# Shaping a minibinder against a glyoxalase-family protein

The target is a Terrabacteria protein of the glyoxalase/bleomycin resistance protein/dioxygenase superfamily, or possibly one domain of it.

Target sequence: MAQSMLRSVDQIAVVVRDLDASMKRYVEEFGIGPWQIYTFGPDLLTEMTFRGKDQPYRMKLALATVGETMYELIEPVEGPNTYEEFLNEHGEGLHHFGYFVEDIDAAIREMEEKGYPLLQSGRGFGTNDDGAYAYFETQDALGCIAEAIEMPPEMPPPERTYPEQ

The site combines several strands with loops near both ends of the chain, including a proline-rich stretch. The binder, 82 residues long, met it mainly through its third helix, with some help from its second.

Starting binder: MTLEEMMKYLIRITKDPKLKEKVKSLLKNHQALSAAAEAAKNSNSPEAKKILFEYDYKSAILWNYVRFELRNAEERLRRERR

Folding the sequences together gives this model.
């Protein structure tokens, strides 16, 4: 049986207004980096949904490794999307934690059966279009948005890194 | 365990033939890139910098994938032995 239940915390993600300023602060003040930067949107992903609708959105994201945890910074670019909603309601801050799953569809079904319908999703990133993610409105139950992530083993080259190599 | 060692172990213990073949392919590609990165590590040429850059980002992504799949494979093995 595919492992698609919330059984780990593999990612922490913070939503920010200025990705470059945030990466600089994380590197210079805390030594967190290097960061790999991608723009996620309809040109990279084959499917994007928001609040039950096929709804294109766009964000810049930066990924770093902290110990064994994936750390993510997200700047929304074009919406509507969950990151922009968060900024409008709360300002910058901890947006979600992520957990890796083997089957994103099974993860979505599991959460819907528990009463947590899909908030936002994306599919088709990664070199072989085999990545997917799904966000669930778990704030009342868990204190945070939870994100299931079907990780691809390969990504295209990042647009850039910070610091530059 | 190194990333290479984790992939070799995952190949040995997984009962999923699709995952096994997928990880064999990933291992082969990683080994080739790792050898190229080792050869390039003391060079400042643009070609060497490109190889080292590719090694860094590909290894980071692959690490997350392999750690996750290995964790799942080990859990299945433990359950089957009980």

All structures and outcomes here are computed predictions, with no affinity measurements behind them.

## The strand face and the proline-rich loop

The first variant, A60F with E69H, was a better predicted binder than the start. Binder A60 had only grazed target Q36, whereas F60 lay against Q36, L63, A64, T65 and M70. H69 removed a negative charge beside target E102. Filling space and easing repulsion are both plausible gains, and neither was isolated. This became the working design.

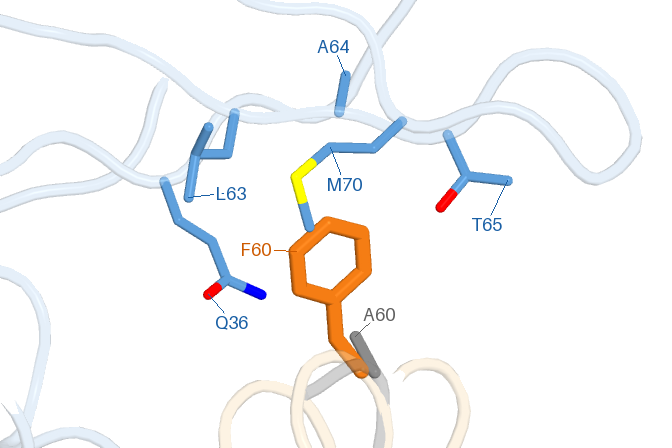
A60F beside target Q36, L63, A64, T65 and M70, with the old side chain gray, the new one orange and target residues blue. Each close-up shows one of several predicted models, with close polar atoms joined by dashes; the description keeps to bonds found in a majority of the models.

Y65W left predicted binding about the same. Both rings rested on target M151, P152 and P153, so the larger one found no new partner. The working design kept tyrosine.

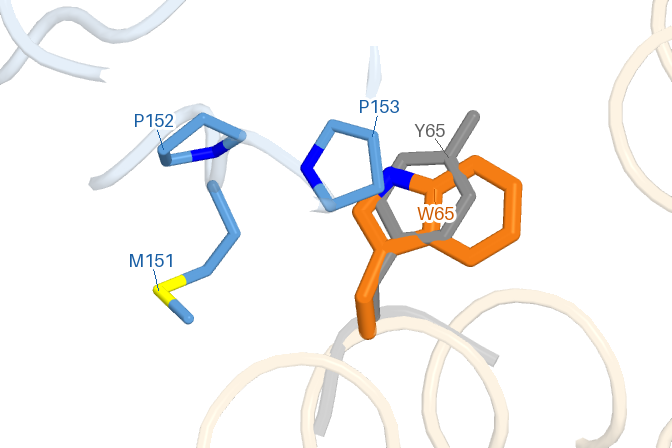
Y65W with target M151, P152 and P153.

K22P with F53M also made little difference to the prediction and was dropped. Binder position 22 lost its salt bridge to target D130. F53 had covered target P158, T161 and Q165, while methionine only brushed Q165. Neither set of contacts seemed essential.

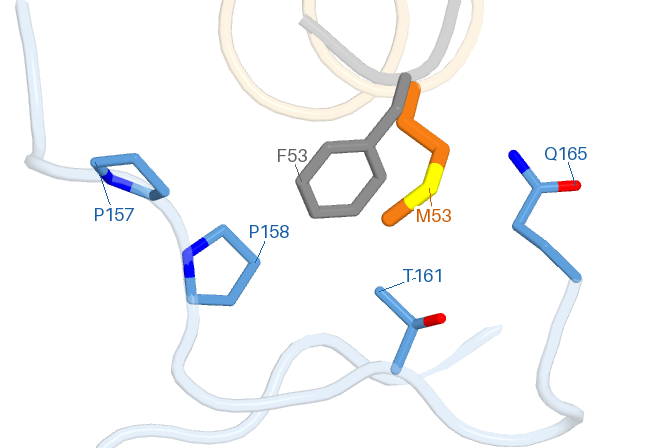
F53M with target P157, P158, T161 and Q165.

With F60Y, the binder was about as likely to bind, by the model. Tyrosine retained target Q36 and L63 and hydrogen-bonded to the backbone of A64, but gave up T65 and M70. The exchange may have evened out, and F60 stayed.

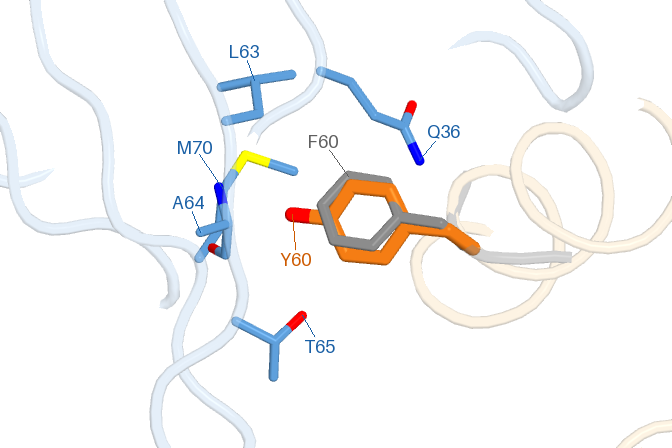
F60Y with target Q36, L63, A64, T65 and M70.

Combining K22L and Y57W gave a poorer predicted binder. L22 traded the salt bridge with target D130 for packing on P153. W57 kept tyrosine's contacts with target P156, P157 and P158 and added Q36 and M155. The contacts do not explain the decline, and both mutations were discarded.

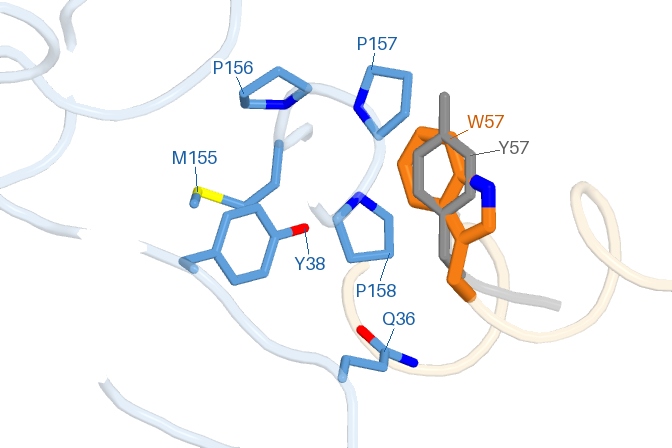
Y57W with target Q36, Y38 and M155 through P158.

## Polar contacts around the rim

K58I with N72S was neither more nor less likely to bind, by the model, and was set aside. Isoleucine lost the lysine's salt bridge to target E154, while serine preserved the asparagine's hydrogen bond to target E102. That bridge appeared dispensable, as ion pairs competing with water often are.

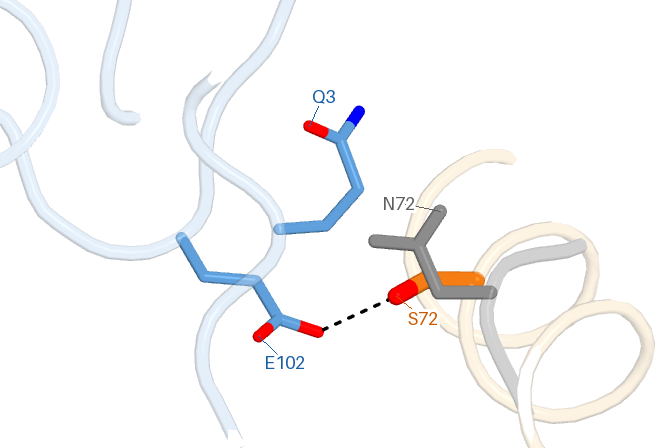
N72S with target Q3 and E102.

Predicted binding held steady for F60M with W63G. Methionine covered the same target residues as phenylalanine except M70. Glycine gave up tryptophan's packing on target E68, and binder R67 lost its salt bridge to that residue, suggesting that E68 was not a crucial partner. Neither mutation was kept.

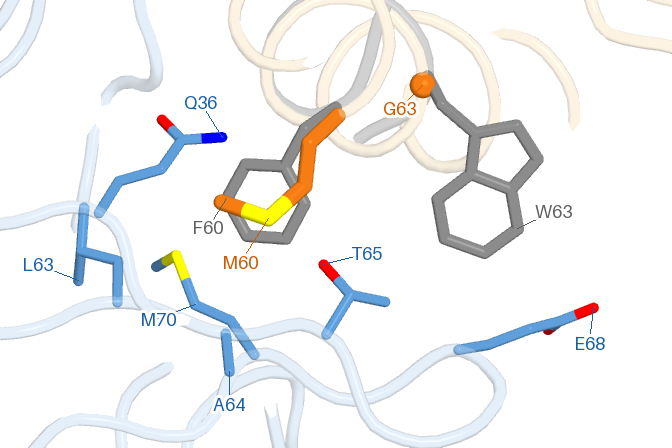
F60M and W63G with target Q36, L63, A64, T65, E68 and M70.

K22E produced a comparable predicted binder. It replaced the salt bridge to target D130 with a nearby like charge, so this pairing probably contributed little. K22 remained.

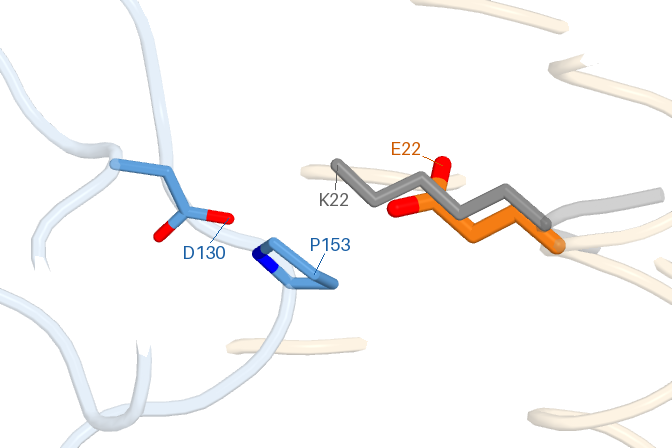
K22E with target D130 and P153.

## Along the third helix

F68I with R71N was less likely to bind, by the model, and was rejected. Isoleucine still touched target F100 and V101 but no longer E102. Asparagine lost arginine's hydrogen bond to target S8 and salt bridge to D10. Binder F60 also came away from target Q36, L63 and A64, hinting at a wider shift that either mutation could have caused.

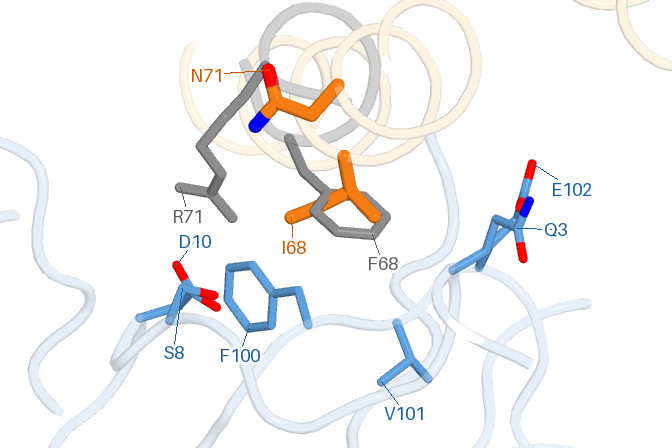
F68I and R71N with target Q3, S8, D10, F100, V101 and E102.

Y57R with R71Y made a far poorer predicted binder. R57 still lay along target P157 and P158 and hydrogen-bonded to the backbone of M155 and P156, but lacked the ring that had rested on the prolines. Y71 made no lasting contact, forfeiting target S8 and D10, and binder F60 lost Q36 and L63. The blame could not be divided, and both mutations were dropped.

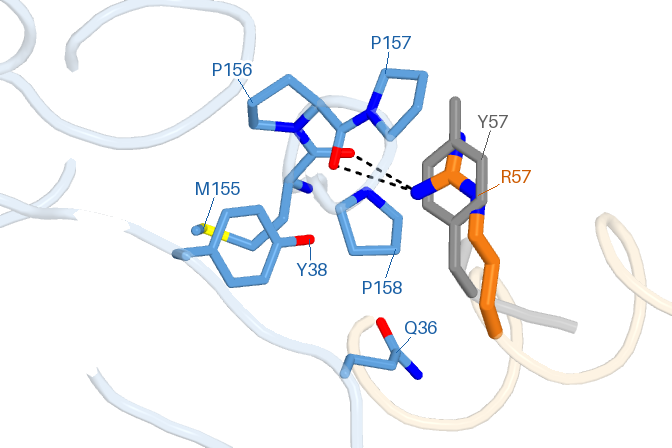
Y57R with target Q36, Y38 and M155 through P158.

For F68M with R76K, the prediction hardly moved. Methionine matched phenylalanine's packing on target F100, V101 and E102, so position 68 apparently did not need a ring. K76 exchanged the salt bridge to target E102 for a hydrogen bond to the backbone of M1. The working design stood.

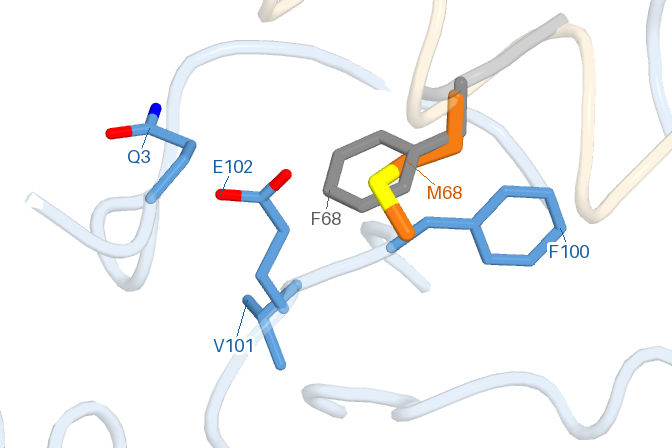
F68M with target Q3, F100, V101 and E102.

N64Y yielded a better predicted binder. Asparagine had touched target M70 and F100. Tyrosine kept those, extended its packing to T65 and T69, and hydrogen-bonded to T65 and the backbone of T69 and M70. Binder F60 ceded T65 and M70 in the process. A large ring with a polar tip probably suited this patch, where nonpolar side chains sit beside hydrogen-bonding groups. N64Y joined the working design.

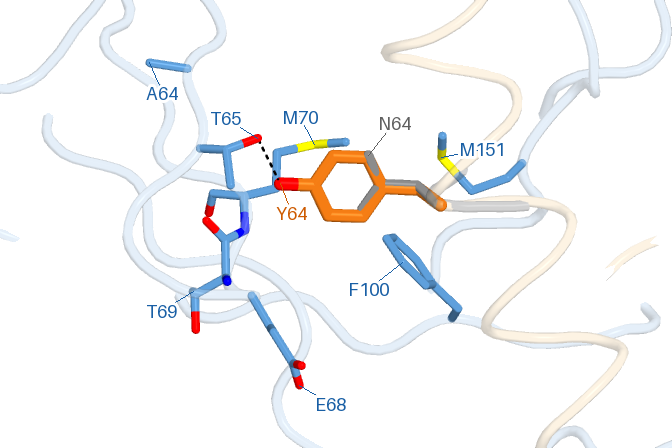
N64Y with target A64, T65, E68, T69, M70, F100 and M151.

## The proline-rich loop

Y57K on its own left the binder less likely to bind, by the model. Lysine touched target Q36, P158 and T161 but abandoned P156 and P157, and binder I61 lost target M151 and P153. Aromatic faces stack well on prolines, which a flexible, charged chain probably could not imitate. Y57 was retained, perhaps for its particular fit, since the tryptophan variant had also fallen short.

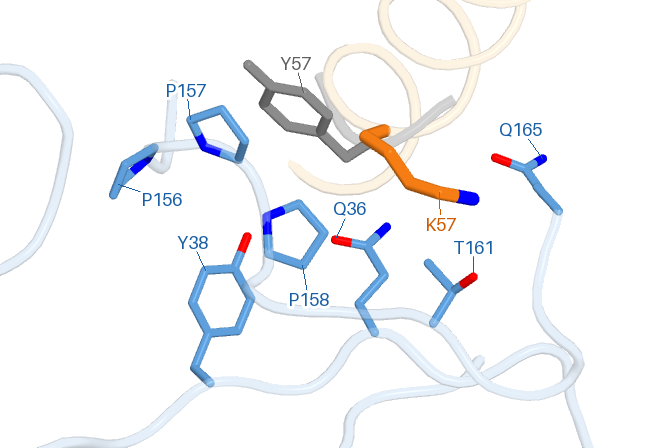
Y57K with target Q36, Y38, P156, P157, P158, T161 and Q165.

A poorer predicted binder came from Y65V. Valine reached target M151 and P153 but missed P152. Farther along, binder N72 lost target Q3, and R76 lost M1 and E102. A short, branched side chain likely covered the loop less well than a ring, and valine also favors helices less. Y65 stayed.

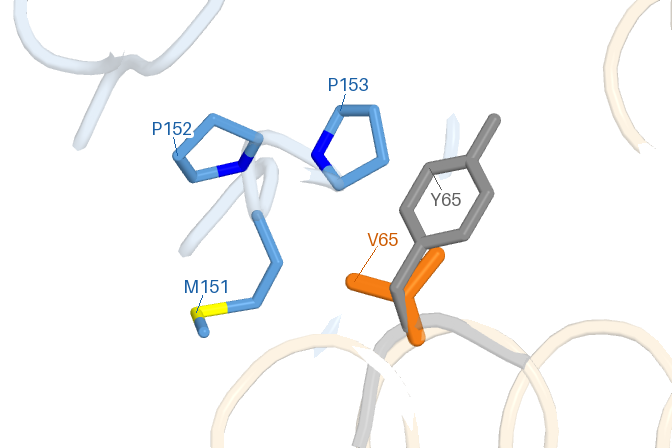
Y65V with target M151, P152 and P153.

Y65W, now alongside binder Y64, again gave an equivalent predicted binder and was not adopted. Tryptophan preserved the contacts with target M151, P152 and P153, consistent with either broad ring serving here.

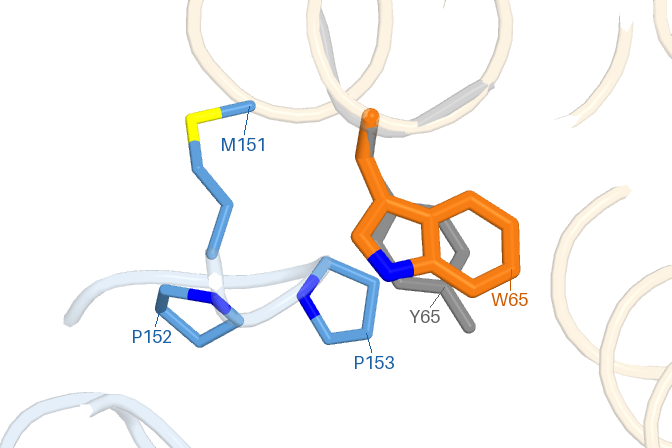
Y65W with target M151, P152 and P153, in the Y64 background.

## The edges and the strand face

N29K did not appreciably alter the modelled likelihood of binding. Asparagine had no regular partner, and lysine formed a salt bridge to target E154. Binder K58 lost its own bridge to E154, however, so one lysine seemed merely to replace another. N29 was kept.

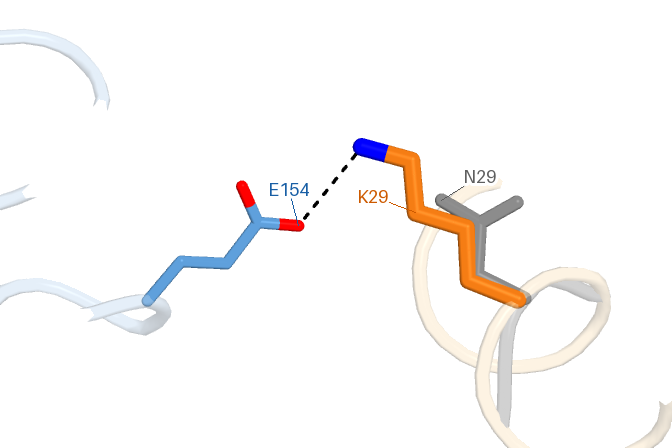
N29K with target E154.

R76L was about as good a predicted binder as the working design. Leucine lost the hydrogen bond to the backbone of target M1 and the salt bridge to E102, and binder N72 also let go of E102. These links apparently mattered little, but removing them offered no gain, so R76 remained.

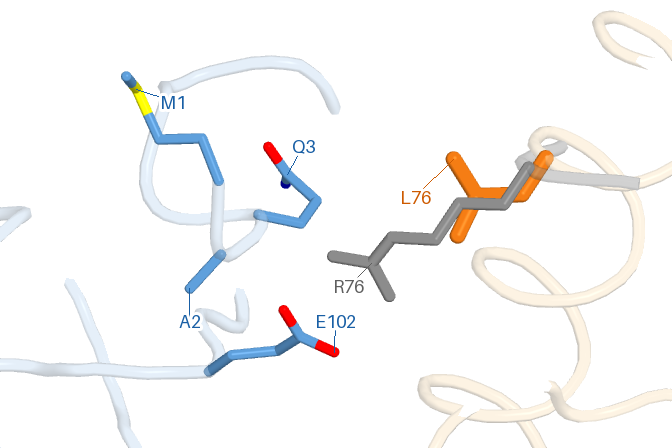
R76L with target M1, A2, Q3 and E102.

F60M alone left the prediction essentially level and was not carried forward. Methionine packed on target Q36, L63 and A64 just as phenylalanine had, suggesting that nonpolar bulk mattered more here than aromaticity.

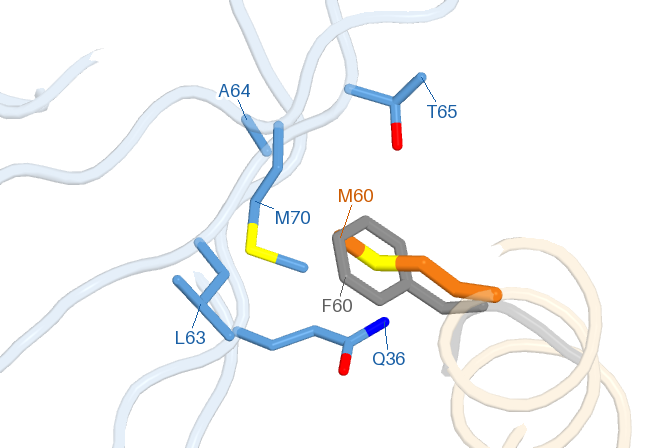
F60M with target Q36, L63, A64, T65 and M70.

## What the target wants from a binder

The best design overall carried A60F, N64Y and E69H. It was a better predicted binder than the start, and its interface was modelled with confidence.

Final binder: MTLEEMMKYLIRITKDPKLKEKVKSLLKNHQALSAAAEAAKNSNSPEAKKILFEYDYKSFILWYYVRFHLRNAEERLRRERR

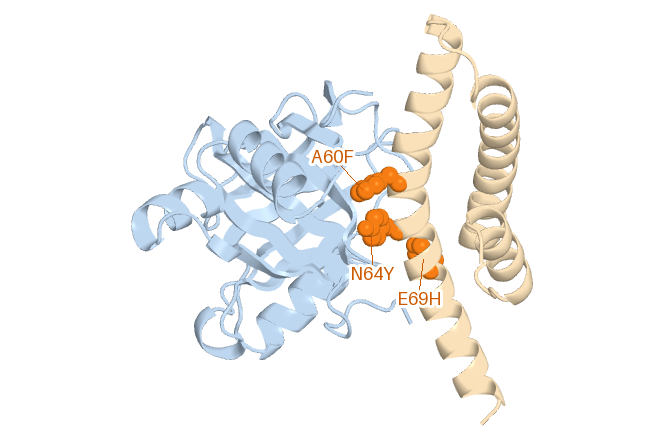
The final complex, with the target pale blue, the binder pale orange and side chains that differ from the start as orange spheres.

The predictions favor large side chains along one face of the binder's third helix. The clearest gain came from tyrosine at binder position 64, packing and hydrogen-bonding around target T65, T69 and M70. Position 60 accepted phenylalanine, tyrosine or methionine against target Q36 and L63, although its benefit was never separated from removing the negative charge at binder position 69.

Against the proline-rich loop, the predictions favor tyrosine at binder position 57 and tyrosine or tryptophan at 65, with lysine at 57 and valine at 65 best avoided. Position 68 took phenylalanine or methionine over target F100, V101 and E102. Binder R71, paired with target S8 and D10, looks worth preserving, since both variants that replaced it were poorer predicted binders, though each carried a second mutation.

The salt bridges from binder positions 22, 58, 67 and 76 could be lost with little predicted cost. Extra contacts did not guarantee a gain either: what the predictions favored was close coverage of the strand face and the prolines.